Researcher: The target is a Crp/Fnr family transcriptional regulator from Flavobacteriaceae.

Target sequence: MHQEILKHVTSKIELSKDEQREFVGILTEKSISKKDILIAPGQAVDCEYYVVKGCLKAYYLDKNGNKHIIQFALEDWWISDFEAFFGNYPAQLYVEAIEDSVLLGIHRDTLETLYKRIPKFERFLE

Starting minibinder: HRTEEEKEERKRKINAQAIELVERLRKKGVSEDDLSEMAMKFLKILVKYDDEEEAFEASTKALGKVSDAVDEEEVAEVIKEIFEMFR

Computed backbone of the complex, before any changes:
Amino acid sequence: MHQEILKHVTSKIELSKDEQREFVGILTEKSISKKDILIAPGQAVDCEYYVVKGCLKAYYLDKNGNKHIIQFALEDWWISDFEAFFGNYPAQLYVEAIEDSVLLGIHRDTLETLYKRIPKFERFLE
Amino acid sequence: HRTEEEKEERKRKINAQAIELVERLRKKGVSEDDLSEMAMKFLKILVKYDDEEEAFEASTKALGKVSDAVDEEEVAEVIKEIFEMFR
Repeated sequence: MHQEILKHVTSKIELSKDEQREFVGILTEKSISKKDILIAPGQAVDCEYYVVKGCLKAYYLDKNGNKHIIQFALEDWWISDFEAFFGNYPAQLYVEAIEDSVLLGIHRDTLETLYKRIPKFERFLE
Repeated sequence: HRTEEEKEERKRKINAQAIELVERLRKKGVSEDDLSEMAMKFLKILVKYDDEEEAFEASTKALGKVSDAVDEEEVAEVIKEIFEMFR
């Protein structure tokens, strides 16, 4: 269901019905189980994710193996290795589900196409 | 009356409080599996507050109680109090 992400986006920027339809058309649904790793260090980070349901954490491991959490993400929040995503380099962080989660992913290439067609998204999603 | 910058700042503050909870509970010997679940529950409580000052006061008080706990029984009691705070 795309209603929550549309409500999230339209609370911040005004979109026509055609613009909303175009935005929804680039979303991909992904389900992930508790404790599964969405992103691991060294992997390509091609997407940023909106949390429809669930909870995730982003962290790195220190020299002793302790998890240093950078961010949690709840429903209606976004999560990724954002520096790797925007910098287009391999992940430096783990992103892991704390509970069963449903996400909507936006691929970098599709996002760039969206920015060209609807420039107001650039300030929102950057 | 609340700007997008203010909403993002609230998310950062709530995140910071949950991260601090993890740090303090880890020092008290709580396992990594339990830490993540406790932080998740803490976050879910804090986001339900309508009043941001009230959420911050409640979370700060909870963090203080974790720090003040001196044994396993007190830690367990503080954890129980935190999760019953908004029944």

All structures and effects on binding here are computed predictions, not measurements.

Would A to L at binder position 18, with A to S at position 39, likely compromise the hold on the target?

Modeller: Yes, the predicted hold is far weaker. Both alanines, on the binder's first and second helices respectively, rest against target F72. Their replacements still do, but binder L43 loses that ring and V22 moves onto it from target I69. Extra bulk or a polar hydroxyl may disturb this hydrophobic fit.

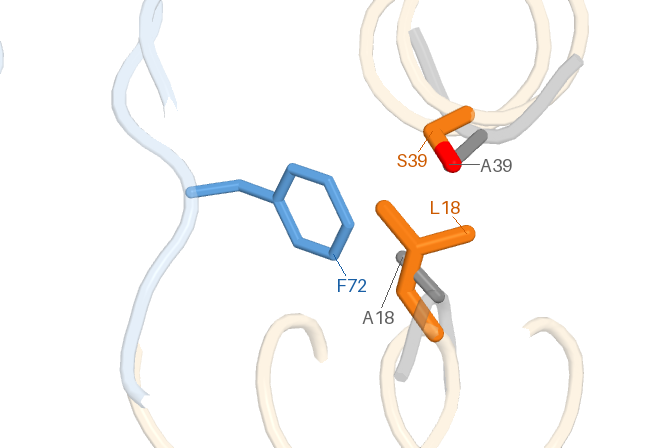
A to L at position 18 and A to S at position 39 beside F72, with old side chains gray, new ones orange and target residues blue. Here and below, any dashes link polar atoms that lie close in one sampled model; the text follows the consensus of the predictions, so the two can differ.

Researcher: With E to L at position 32 and A to W at position 39, does the binder become less sticky?

Modeller: Yes, far less in the prediction. Binder E32, on the second helix, only grazed target N66 and K67, while A39 sat against F72. The variant has no reliable placement, so its contacts are unknown, though tryptophan plausibly overfills the alanine's space.

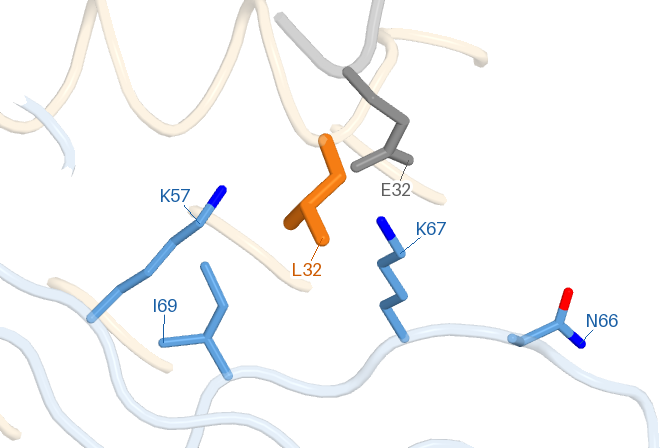
E to L at position 32, with target K57, N66, K67 and I69.

Researcher: Do E to H at position 4 and E to D at position 23 push affinity up or down?

Modeller: Neither, the prediction suggests. On the first helix, H4 still leans on target K12 but gives up the glutamate's salt bridge, which seems dispensable. Position 23 has no lasting target contact with either acid.

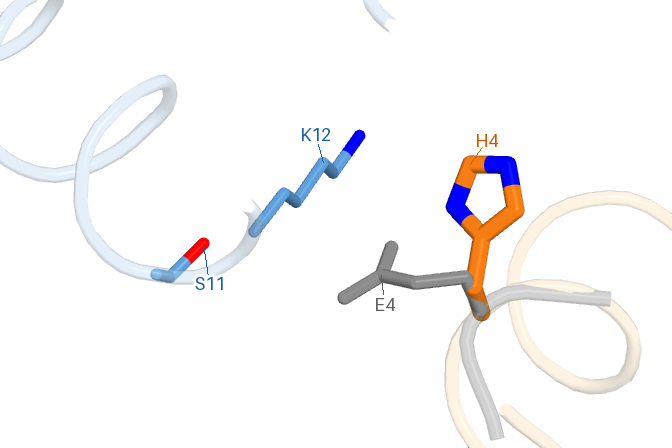
E to H at position 4, with target S11 and K12.

Researcher: Is A to L at position 18, with L to M at position 43, neutral for binding?

Modeller: No, it is predicted to be highly detrimental. On the second helix, M43 keeps the leucine's contacts with target F72 and L74 and adds W77. L18 still meets F72, but binder N15 and I19 stop packing there, and E4 loses its salt bridge. The larger residue at 18 may crowd its neighbours away.

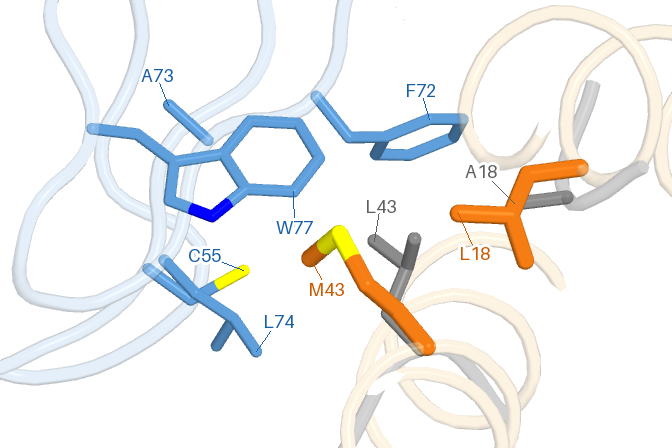
L to M at position 43 and A to L at position 18, with target F72, L74 and W77.

Researcher: Would I to Y at position 19 and D to E at position 33 likely loosen the hold?

Modeller: Yes, greatly, as modelled. I19, on the first helix, lay against target I69 and F72. Tyrosine leaves F72, lies along I69, I70 and Q71, and hydrogen-bonds to the backbone of the latter two. E33, on the second helix, keeps the salt bridge to target K35 and adds K34. These gains don't explain the loss; perhaps the large ring fits poorly.

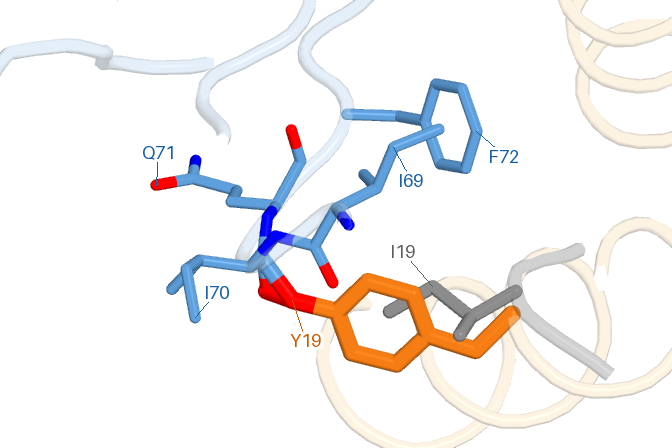
I to Y at position 19, with target I69, I70, Q71 and F72.

Researcher: With I to F at position 14 and R to F at position 26, is the binder less sticky?

Modeller: No, it is predicted to be about equally sticky. Both sit on the first helix. Position 14 loses a faint touch on target W77, and F26 merely brushes N66 where arginine hydrogen-bonded to the K67 backbone. That bond appears to contribute little.

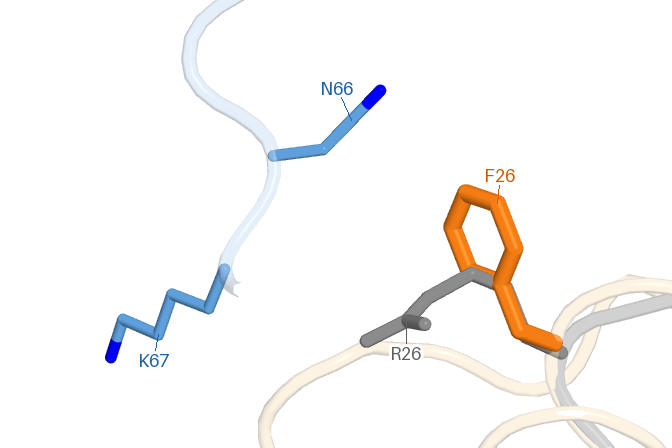
R to F at position 26, with target N66 and K67.

Researcher: Which way do E to H at position 32 and L to F at position 43 push affinity?

Modeller: Down, by prediction. H32 turns a glancing contact into a hydrogen bond to target K57 and packing on K67. F43 spreads beyond target F72 and L74 to A73 and W77. However, binder S36 leaves target I98, and E4 and R26 lose their polar bonds. The phenyl ring may shift the binder, but either edit could be responsible.

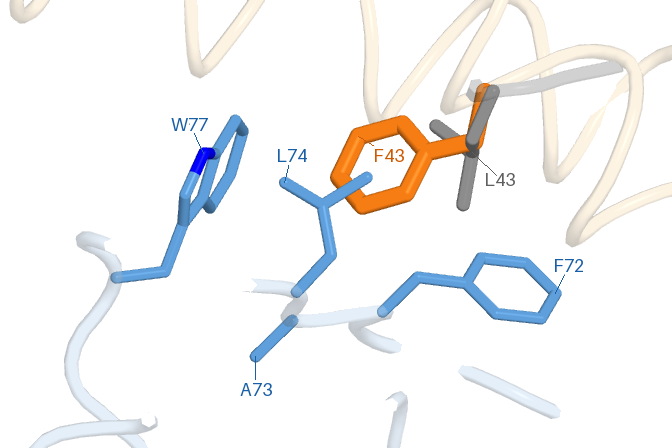
L to F at position 43, with target F72, A73, L74 and W77.

Researcher: Is A to Y at position 39, with M to Y at position 40, a neutral change?

Modeller: No, computed binding is far poorer, and the binder has no dependable position on the target. In the template, A39 meets target F72 and M40 lies across C55, I98 and E99. Two rigid rings probably cannot fit where a methyl group and a flexible chain did.

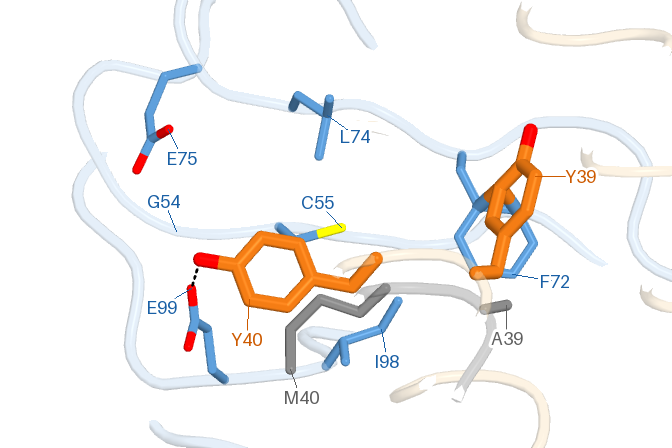
M to Y at position 40 and A to Y at position 39, with target C55, F72, I98 and E99.

Researcher: Would S to K at position 36 and L to I at position 43 likely compromise the hold?

Modeller: Yes, severely, in the prediction. S36, on the second helix, hydrogen-bonded to target K57. Lysine keeps its contact with I98 and pairs with E96, but brings positive charge close to K57 and K67, so repulsion is a plausible cause. I43 retains target F72 and L74, though its branching could also matter.

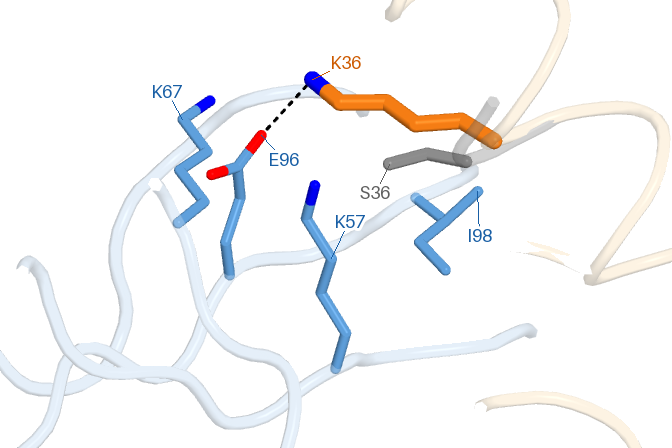
S to K at position 36, with target K57, K67, E96 and I98.

Researcher: Does stickiness drop with K to W at position 11 and L to F at position 43?

Modeller: Yes, the predicted drop is large. On the first helix, W11 packs against target W77 as lysine did, without the like charge near K12. F43 keeps target F72 and L74, while binder V22 loses I69. The contacts explain little, but every variant replacing L43 has fared worse, suggesting that leucine's shape matters.

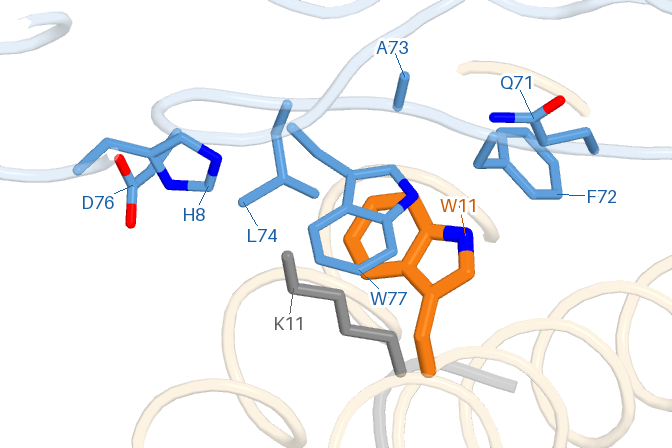
K to W at position 11, with target H8, D76 and W77.

Researcher: I'd welcome your opinion on whether E to F at position 4 and R to Y at position 26 raise or lower affinity.

Modeller: Predicted affinity hardly moves. F4 trades the salt bridge for packing against target H8, K12 and F124, while binder E5 takes up the bridge to K12 and binder K11 pairs with target D76. Y26 loses the backbone bond to target K67 and just skims N66. Both positions seem tolerant.

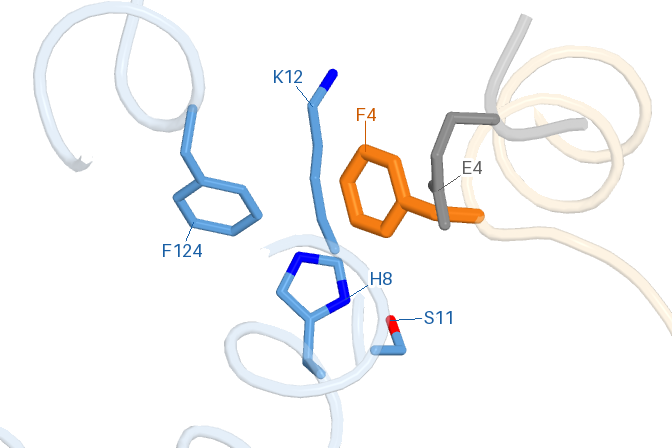
E to F at position 4, with target H8, S11, K12 and F124.

Researcher: Are K to M at position 11 and D to Q at position 33 neutral together?

Modeller: Yes, roughly neutral as computed. Methionine preserves the packing on target W77 and removes a charge near K12, while glutamine forfeits the salt bridge to K35. Either both effects are small or they cancel.

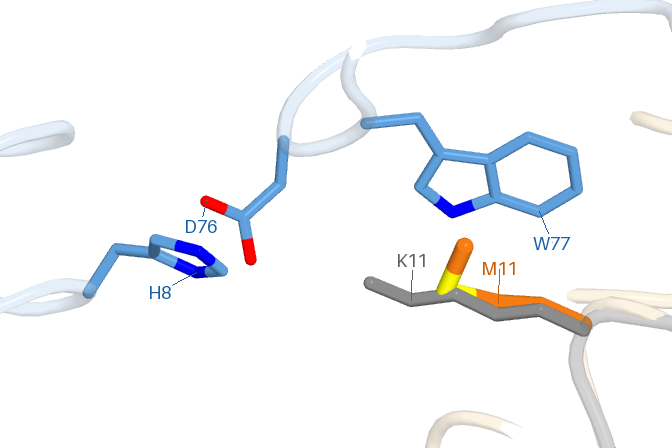
K to M at position 11, with target H8, D76 and W77.

Researcher: Would A to L at position 18 and V to I at position 22 likely weaken the hold?

Modeller: Yes, the modelled hold weakens. L18 stays on target F72, and position 22, a helical turn away, switches from I69 to that same ring. Binder L43 loses F72, and R26 loses its backbone bond. All three variants carrying L18 fare worse, which suggests crowding, although that edit never appears alone.

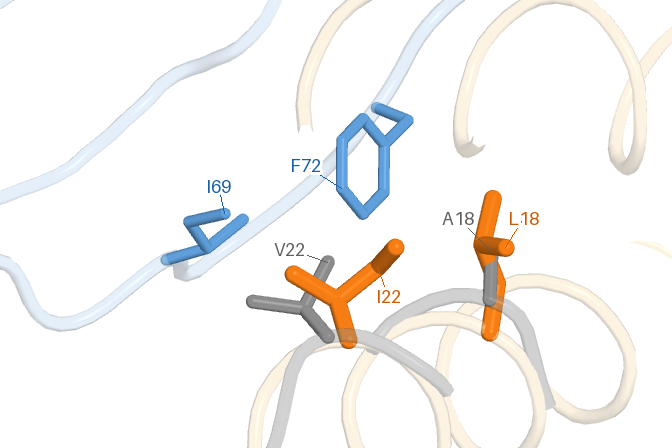
V to I at position 22 and A to L at position 18, with target I69 and F72.

Researcher: With E to D at position 8 and D to E at position 33, is the binder less sticky?

Modeller: No, predicted stickiness is about the same. The shorter D8, on the first helix, no longer reaches target K12, while E33 preserves the salt bridge to K35. Since E33 is tolerated here, tyrosine at 19 looks the likelier cause of their earlier joint loss.

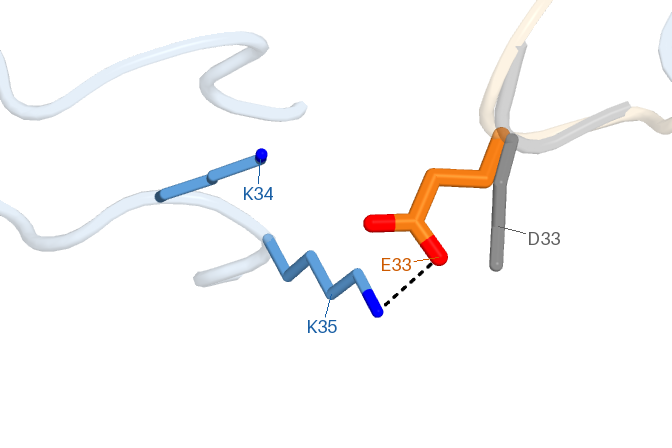
D to E at position 33, with target K34 and K35.

Researcher: Do I to F at position 14 and I to E at position 19 push affinity up or down?

Modeller: Up, in the prediction, and this variant becomes the template. F14 has no steady partner, and E19 only skirts target I69 through F72, giving up isoleucine's packing. Binder V22 also loses I69, while binder K11 no longer sits near target K12. That may ease repulsion, but the contacts don't really explain the gain.

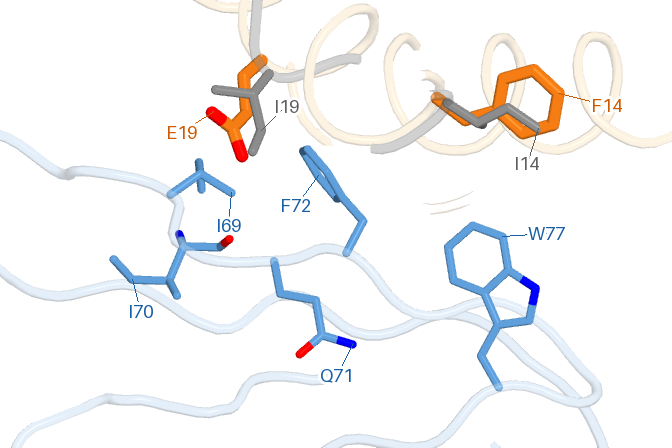
I to E at position 19 and I to F at position 14, with target I69, F72 and W77.

Researcher: On that template, is E to V at position 19, with E to H at position 32, neutral?

Modeller: No, it is predicted to be beneficial, and both edits carry forward. V19 restores hydrophobic packing, now against target I70 and F72. H32, where glutamate scarcely reached target K67, hydrogen-bonds to K57 and packs against K67 and I69. Binder K11 also gains a salt bridge and backbone bond to target D76. Either edit could be helping, and the earlier loss with H32 now points more toward its partner, F43.

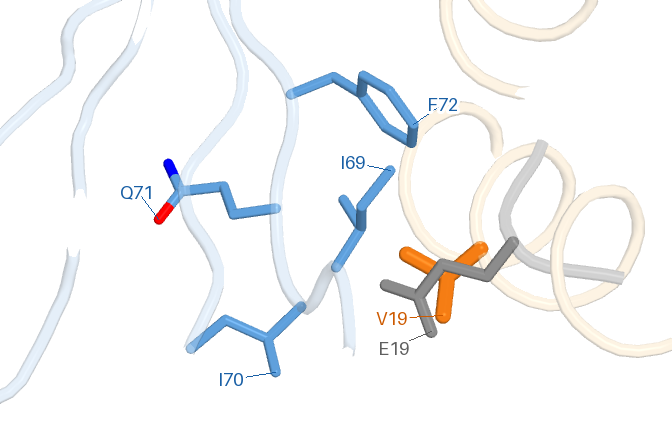
E to V at position 19, with target I69, I70, Q71 and F72.

Researcher: Would V to I at position 19 and K to E at position 80 likely compromise the hold?

Modeller: Yes, the predicted hold slackens, so the template stays. Isoleucine meets target I70 and F72 just as valine did, and position 80, on the fourth helix, has no steady target contact either way. Binder E37 gains a salt bridge to target K34, but K11 loses its bridge to D76 and S36 leaves I98. One extra carbon may nudge the binder, though the charge reversal could contribute.

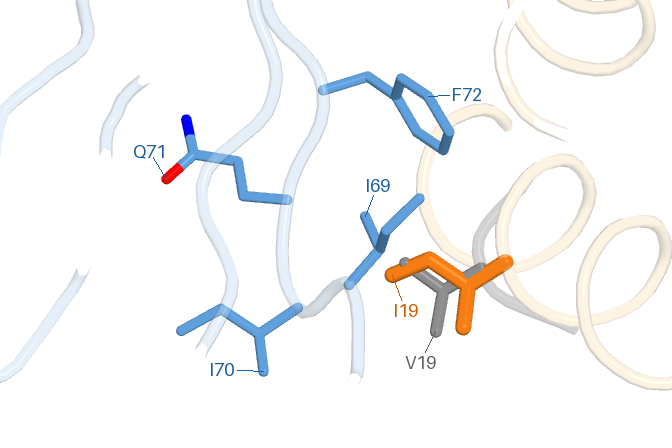
V to I at position 19, with target I69, I70, Q71 and F72.

Researcher: Which design comes out best overall?

Modeller: The one carrying F14, V19 and H32, with a confidently modelled interface and far better predicted binding than the start.

Its sequence is: HRTEEEKEERKRKFNAQAVELVERLRKKGVSHDDLSEMAMKFLKILVKYDDEEEAFEASTKALGKVSDAVDEEEVAEVIKEIFEMFR

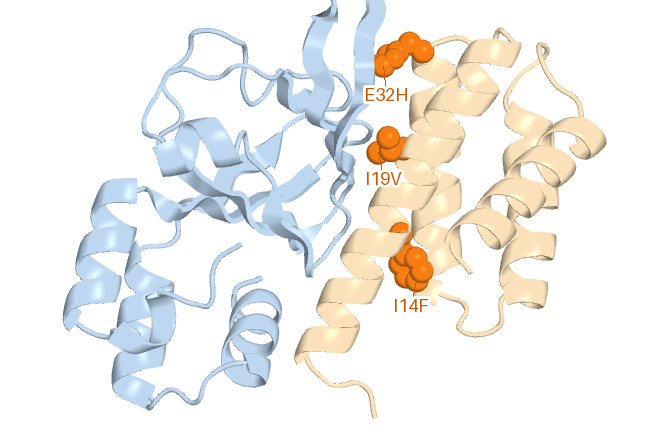
The final complex, with the target pale blue, the binder pale orange and side chains that differ from the start as orange spheres.

Researcher: What does this target want from a binder?

Modeller: The predictions favor a close hydrophobic fit around target F72, made by binder A18, V19, V22, A39 and L43, with N15 hydrogen-bonding to its backbone. Binder L43, K44 and V47 cover target L74, K44 pairs with E99, and M40 spans C55, I98 and E99. Small, polar S36 and histidine at 32 appear to suit target K57, while binder K11 engages D76 and W77. Binder positions 4, 8, 14, 23, 26 and 33 tolerate the replacements tried.

Because edits come in pairs, individual preferences are inferences. Still, the predictions favor keeping alanine at 18 and 39 and leucine at 43, and avoiding large rings at 19, 39 and 40 and positive charge at 36. Around target F72, they favor compact side chains over bulkier ones that touch more of the target.